Side-chain replacements in a minibinder for tubulin-specific chaperone A

The target is tubulin-specific chaperone A from Agaricomycetes incertae sedis, possibly a single domain of it.

Target sequence: MSDVTKEKRQLKIKTGAVTRLWKEVGLYSKEQEEHEAKVEKMLAEGGAEEWNIKNGRKMADESKRMVADTQTRLTSAVAELRDLVVYARSHPDDFQDSEELHAAEAALNESNI

Starting binder: SKKKKKKLIKEIEELMEELKILRREIDFIQEVLEEAENSGDASDDEIEFLEKELDSAHDAKRYVRSKRYKKILALDEQ

In silico complex, binder last:
Amino acid sequence: MSDVTKEKRQLKIKTGAVTRLWKEVGLYSKEQEEHEAKVEKMLAEGGAEEWNIKNGRKMADESKRMVADTQTRLTSAVAELRDLVVYARSHPDDFQDSEELHAAEAALNESNI
Amino acid sequence: SKKKKKKLIKEIEELMEELKILRREIDFIQEVLEEAENSGDASDDEIEFLEKELDSAHDAKRYVRSKRYKKILALDEQ
């Protein structure tokens, strides 16, 4: 009989991380789009000072780096969660109908993995 | 301006809900980490996993709190 309490806790923790990181990628992507749109508007209107345009591009670049960093963390978290799900599925007597396994599978589906 | 205020309030409420979720996540990871340390039978890899998850959640909480604060300042300017 395997130690299922530990694996269920790890499933829950990693599921939460995947769900959170997926949401954060969306949040940072929206910020990036907003900053880029602001810069585009300033260029189209033609009245903005050069330092405003440079600052806007800097903010957009920062958001882009946040998206990339968060995507990297999400990819790692998804890989770890997938390994836990494979383990859980190989032990159906311990995990079949488990809420933790269901939540993990749902999170992997929503993250488009 | 009334429409802009309403949007800011909704965004602040969404960030407050995210902070509640992060607080619960942090509390749970901390509880599991404490159990692992007290038991004495957790591997170094298991401790590292838990500490990494805890750090990630704390970083996210700091970021979300900062965003909420900036939106509160923007709301006061309306």
């Amino acid at each position: 009989m395997s130690d299922v309490t530990k694996e269920k806790r790890q499933l829950k923790i990693k599921t939460g991380a995947v769900t959170r990181l997926w949401k954060e990628v969306g949040l940072y992507s929206k910020e990036q789009e907003e900053h880029e749109a602001k810069v585009e508007k300033m260029l189209a209107e033609g009245g903005a000072e050069e330092w405003n345009i440079k600052n806007g591009r800097k903010m957009a670049d920062e958001s882009k780096r946040m998206v990339a960093d968060t995507q990297t963390r999400l990819t790692s978290a998804v890989a770890e969660l997938r390994d836990l799900v494979v383990y859980a599925r190989s032990h159906p007597d311990d995990f079949q109908d488990s809420e933790e396994l269901h939540a993990a599978e749902a999170a992997l589906n929503e993250s488009n993995i | 301006s009334k429409k802009k205020k309403k949007k800011l309030i909704k965004e602040i409420e969404e960030l407050m809900e995210e902070l509640k979720i992060l607080r619960r996540e942090i509390d749970f990871i901390q509880e599991v980490l404490e159990e692992a340390e007290n038991s004495g039978d957790a591997s170094d890899d298991e401790i590292e996993f838990l500490e990494k998850e805890l750090d990630s959640a704390h970083d996210a909480k700091r970021y979300v709190r900062s965003k909420r604060y900036k939106k509160i300042l923007a709301l006061d300017e309306q």

All structures and outcomes here are computed rather than measured, with each effect drawn from a comparison of predicted interfaces.

The first step is F28→Y, in the binder's first helix, where the phenylalanine rests against target K12 and I13. The predicted effect is strongly negative, and the starting design remains the baseline. The variant cannot be placed with confidence, perhaps because the added hydroxyl is costly to bury against nonpolar atoms.

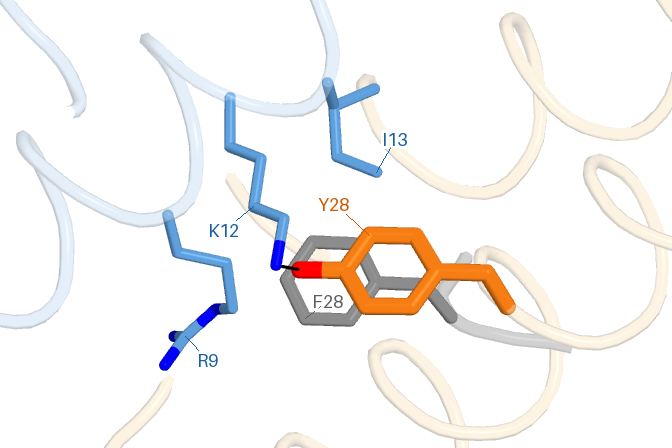
F28→Y beside target R9, K12 and I13, with the old side chain gray, the new one orange and target residues blue. Dashes in these pictures mark polar contacts in a single prediction; the text follows the consensus of the predictions, so the two can differ.

L50→A shortens a leucine in the binder's second helix that only grazes target I13. The design ranks about level with the baseline and is not kept. Alanine still grazes I13, while binder E18 gains contact with target L27, and binder D41 and K71 form salt bridges with target R9 and E34. The leucine's bulk appears to matter little.

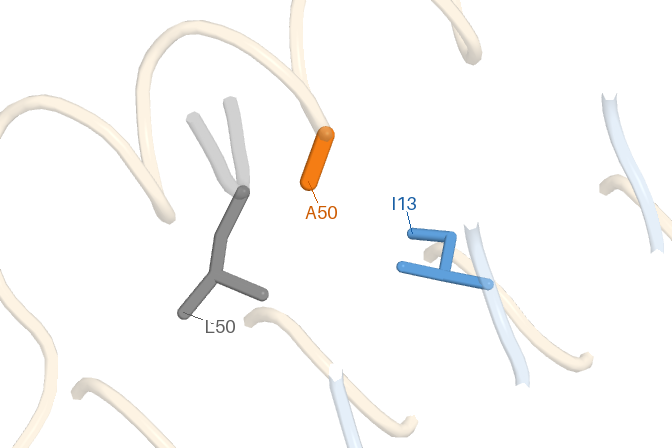
L50→A with target I13.

F49→Y adds a hydroxyl to a second-helix ring that lies against target K14. By the model, this variant is much less likely to bind. No reliable arrangement emerges, which suggests that the site has little room for a polar tip on the ring.

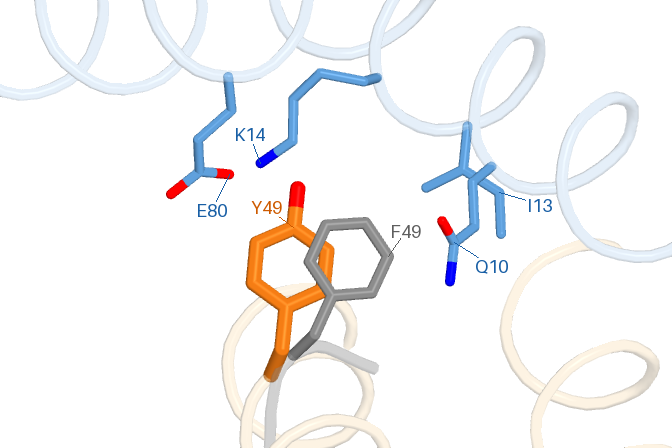
F49→Y laid onto the baseline pose, with target Q10, I13, K14 and E80.

S56→D puts an acid in the second helix, where serine brushes target R20 and R73. It ranks far lower, and its position on the target is uncertain. The nearby arginines would seem to suit a negative charge, so the contacts do not explain this result.

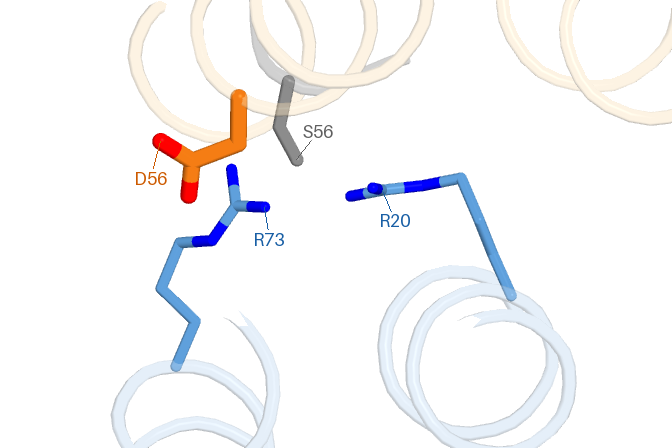
S56→D with target R20 and R73.

In the first helix, I29→F replaces an isoleucine nestled against target I13. The replacement is predicted to destabilize the complex. There is no dependable structure to inspect, but a rigid ring may be too bulky for the space that isoleucine fills.

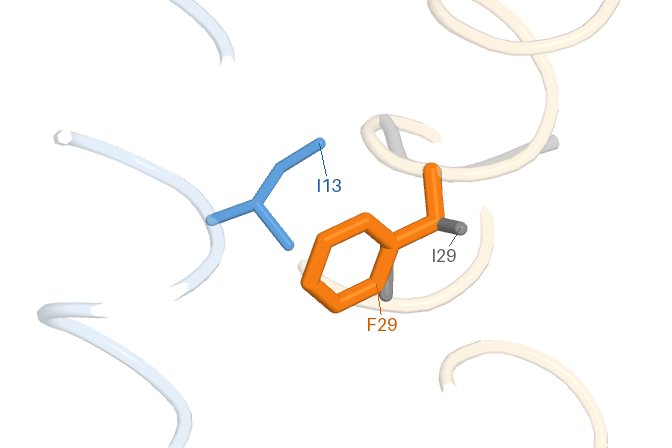
I29→F overlaid on the baseline pose, with target I13.

F49→L exchanges the ring lying on target K14 for a branched aliphatic group. The predicted effect is negative, with no clear placement of the binder. Hydrophobicity alone seems insufficient here, since leucine lacks the broad, flat face of phenylalanine.

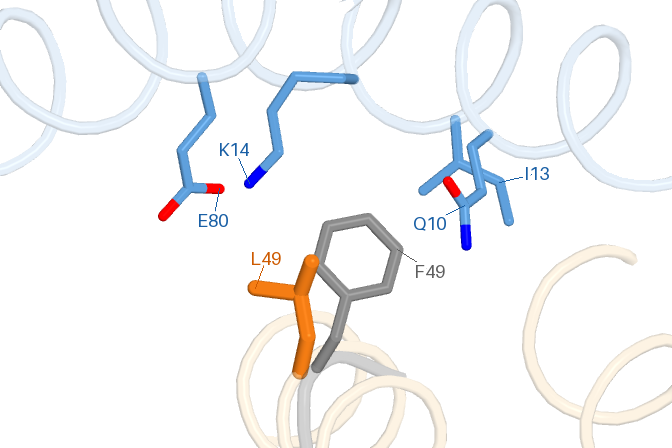
F49→L on the baseline pose, with target Q10, I13, K14 and E80.

E46→G removes a second-helix side chain that both leans on target K6 and forms a salt bridge with it. The variant ranks far below the baseline and cannot be positioned reliably. Losing the glutamate's reach and charge is a likely cause, and glycine may also loosen the helix.

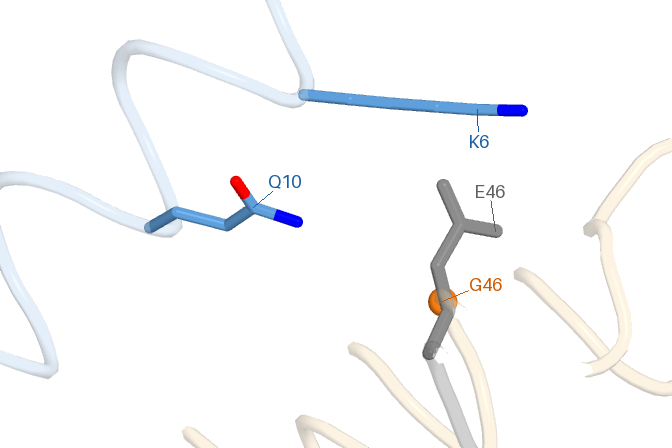
E46→G with target K6 and Q10.

E25→Q neutralizes the first-helix glutamate that pairs with target R20. The model makes this design less likely to bind and leaves its placement unresolved. Because glutamine is nearly the same size and shape, the charge is probably what counts.

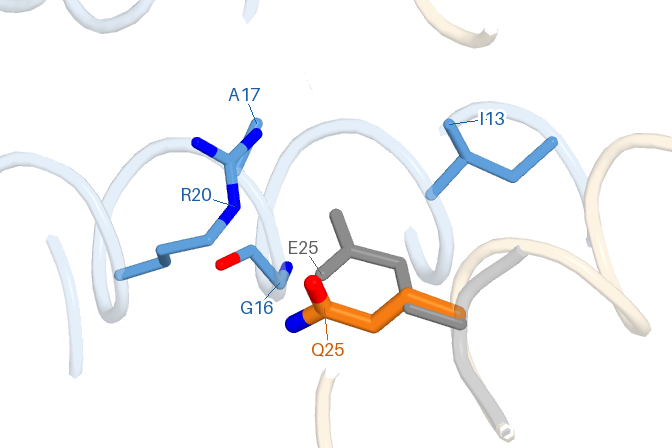
E25→Q laid onto the baseline pose, with target I13, G16, A17 and R20.

E53→Y replaces a second-helix glutamate that touches target I13 and forms a salt bridge with K14, while sitting near the like charge of target E80. The predicted effect is strongly positive, and this design becomes the baseline. Tyrosine lies across target I13, A17 and R20 and hydrogen-bonds to the backbone of A17. Binder F49 gains target A17 and A77, and binder E46 gains target Q10, while binder L22 and F28 lose their packing on target R20 and K12, respectively. Covering this largely nonpolar patch and relieving the repulsion probably outweigh the lost salt bridge.

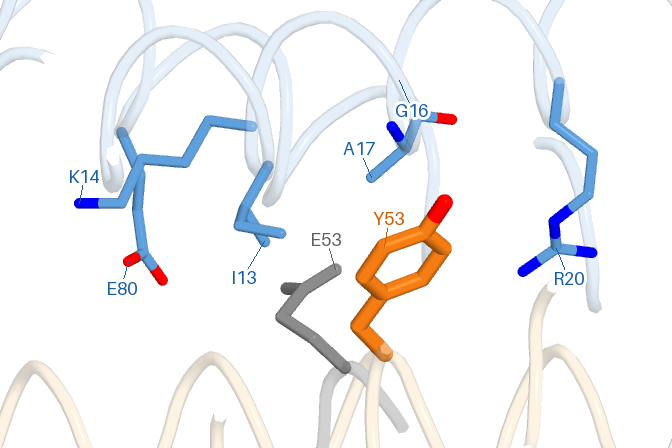
E53→Y with target I13, K14, G16, A17, R20 and E80.

Y53→H puts a smaller ring in place of the tyrosine that now spans target I13, A17 and R20. It is predicted to destabilize the complex greatly, and no trustworthy pose results. Histidine is more polar and probably too short to cover the patch or reach the backbone of target A17.

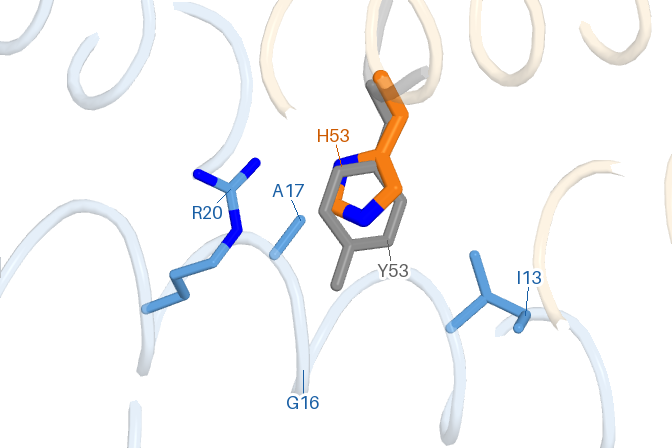
Y53→H on the baseline pose, with target I13, G16, A17 and R20.

E46→T changes a glutamate that, in the current baseline, rests on target Q10. The design ranks far lower, without a settled position on the target. Threonine is short, neutral and less suited to a helix, any of which could contribute.

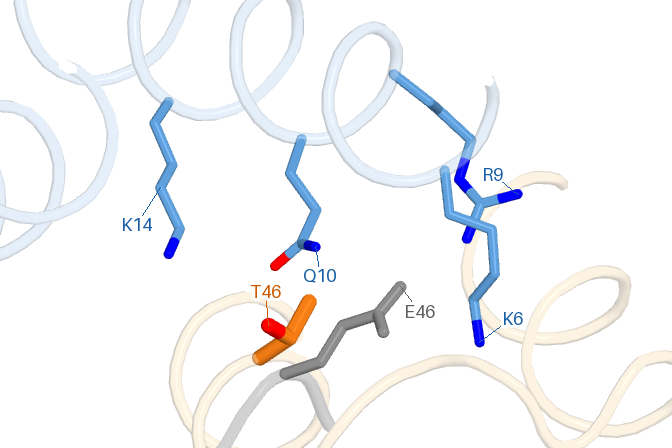
E46→T overlaid on the baseline pose, with target K6, R9, Q10 and K14.

K52→P falls within the second helix, at a lysine joined to target R73 by a backbone hydrogen bond. Binding becomes much less likely, by the model, and the arrangement is uncertain. Proline lacks the amide hydrogen that a helix needs, so the result may say more about a distorted backbone than about lysine.

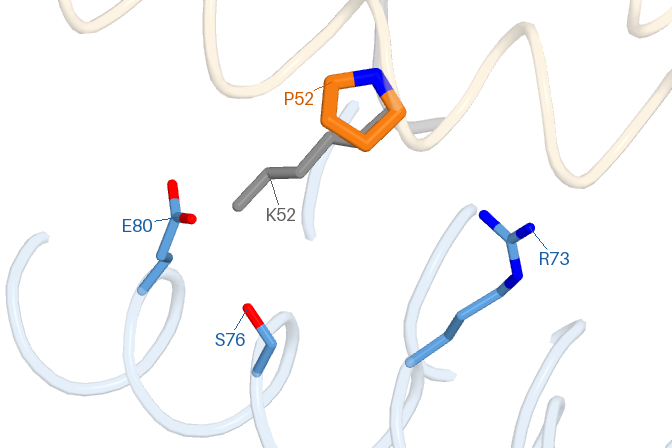
K52→P on the baseline pose, with target R73, S76 and E80.

F49→A strips away a ring that now contacts target K14, A17, A77 and E80. The predicted effect is large and negative. The binder finds no convincing position, plausibly because a methyl group cannot fill the space between these two helical stretches of the target.

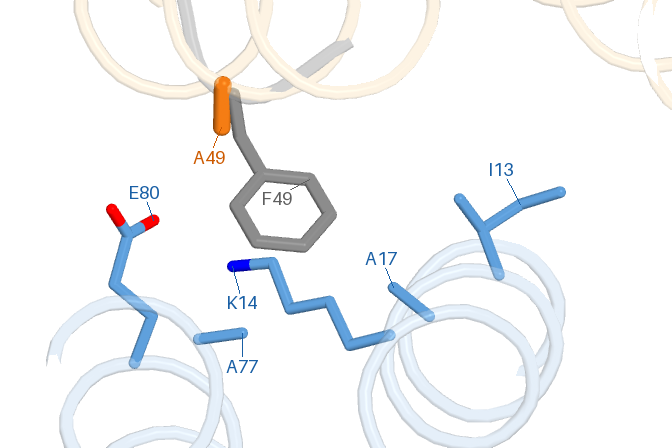
F49→A laid onto the baseline pose, with target I13, K14, A17, A77 and E80.

E25→S shortens the glutamate that lies along target R20 and pairs with its charge. This variant ranks much lower. The binder adopts a different pose, in which serine has no consistent contact with the target. As with glutamine, the missing salt bridge is the likely cause, here compounded by lost reach.

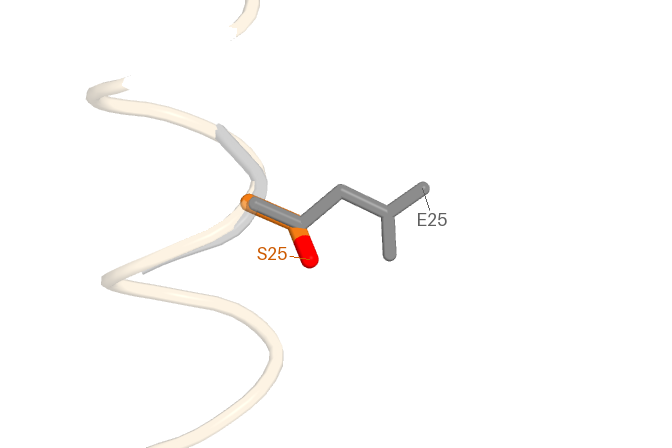
E25→S with the old binder laid onto the new pose and no target residue close enough to draw.

E46→H puts a ring where glutamate meets target Q10. Strong destabilization of the complex is predicted, and the new contacts cannot be established. Taken with glycine and threonine, this suggests that the position needs a flexible acid near target K6 and Q10, and that bulk is no substitute.

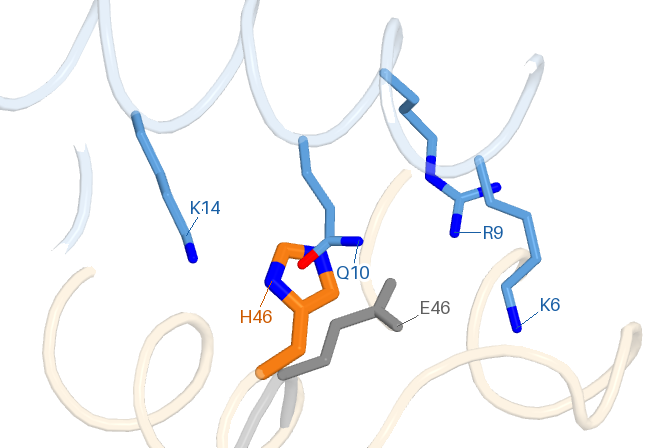
E46→H on the baseline pose, with target K6, R9, Q10 and K14.

F49→S substitutes a small polar group for the ring seated among target K14, A17, A77 and E80. The model rates the design far less likely to bind. The pose changes, and serine makes no lasting contact. All the replacements at this position point to a site that fits a large, flat and wholly nonpolar side chain.

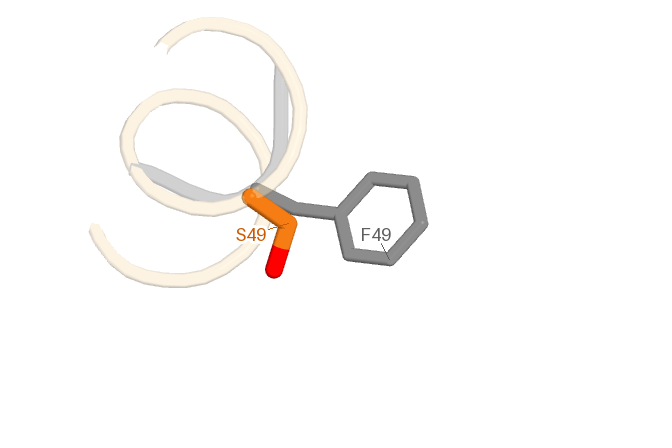
F49→S with the old binder laid onto the new pose and no target residue within drawing range.

V64→T gives a hydroxyl to a second-helix position that has no regular contact with the target. It is predicted to stabilize the complex and joins Y53 in the baseline. Threonine makes no regular contact either, so the contacts do not explain the gain. An indirect effect on the neighboring binder residues Y63 and K67 is possible.

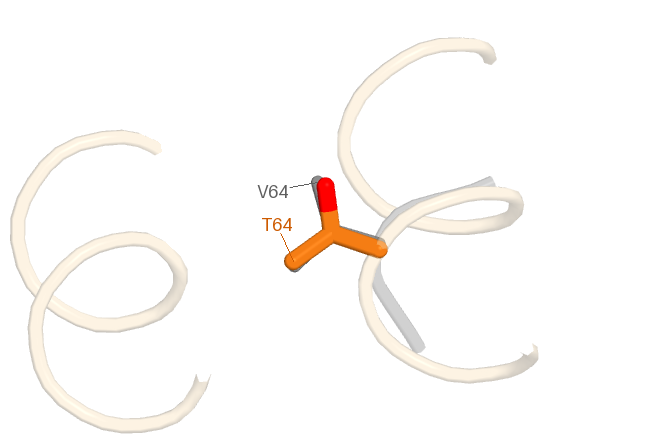
V64→T, with no target residue near enough to draw.

A36→M enlarges a first-helix alanine that has no persistent target contact. The predicted effect is strongly negative. Methionine also stays clear of the target, yet the binder sits differently. The larger side chain may disturb how the binder's own helices fit together.

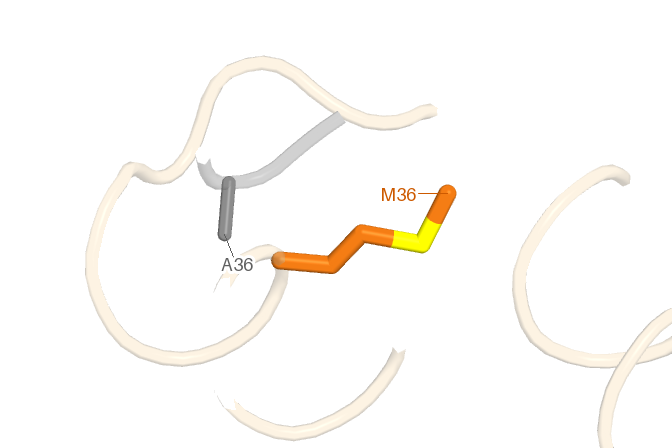
A36→M, with no target residue near enough to draw.

L22→N replaces a first-helix leucine that only skims target R20 and E24. The variant ranks far lower, and its placement is unreliable. Such light contact hardly accounts for the loss. Leucine may instead support the binder's fold, which the polar, less helix-friendly asparagine would do poorly.

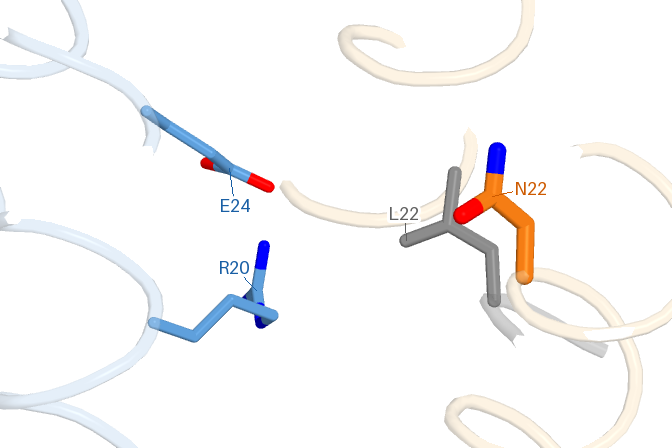
L22→N overlaid on the baseline pose, with target R20 and E24.

The best design overall carries E53→Y and V64→T, and ranks far higher than the starting binder.

Final binder: SKKKKKKLIKEIEELMEELKILRREIDFIQEVLEEAENSGDASDDEIEFLEKYLDSAHDAKRYTRSKRYKKILALDEQ

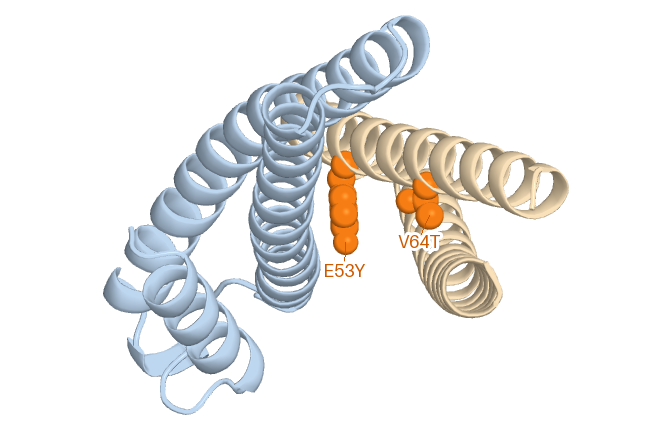
The whole final complex, with the target pale blue, the binder pale orange and the side chains from E53→Y and V64→T as orange spheres.

The predictions favor a binder that covers the target's surface around I13 and A17 with aromatic rings. Binder F49 contacts target I13, K14, A17, A77 and E80, and phenylalanine is preferred there over tyrosine, leucine, alanine and serine. Binder Y53 covers target I13, A17 and R20, and ranks far above glutamate or histidine. From the first helix, F28 and V32 add nonpolar contact with target I13. Phenylalanine is favored over tyrosine at binder position 28, and isoleucine over phenylalanine at 29.

Around that center, the predictions favor long acidic side chains facing the target's basic residues, with binder E25 on target R20 and binder E46 on target K6 and the neutral Q10. Binder S56, which hydrogen-bonds to target R20 and touches R73, does better as serine than as aspartate, so nearby positive charge does not by itself justify adding an acid. Farther along, binder Y63 lies on target Y28 and M66, and binder D59, K67 and K70 pair with target R73, E31 and E62, respectively, although no step tests these positions.

Away from the main contacts, the model prefers threonine at binder position 64, alanine at 36 and leucine at 22. The changes it argues against are shrinking the central rings, adding a hydroxyl to either phenylalanine, removing the charge at 25 or 46, and putting proline into the second helix.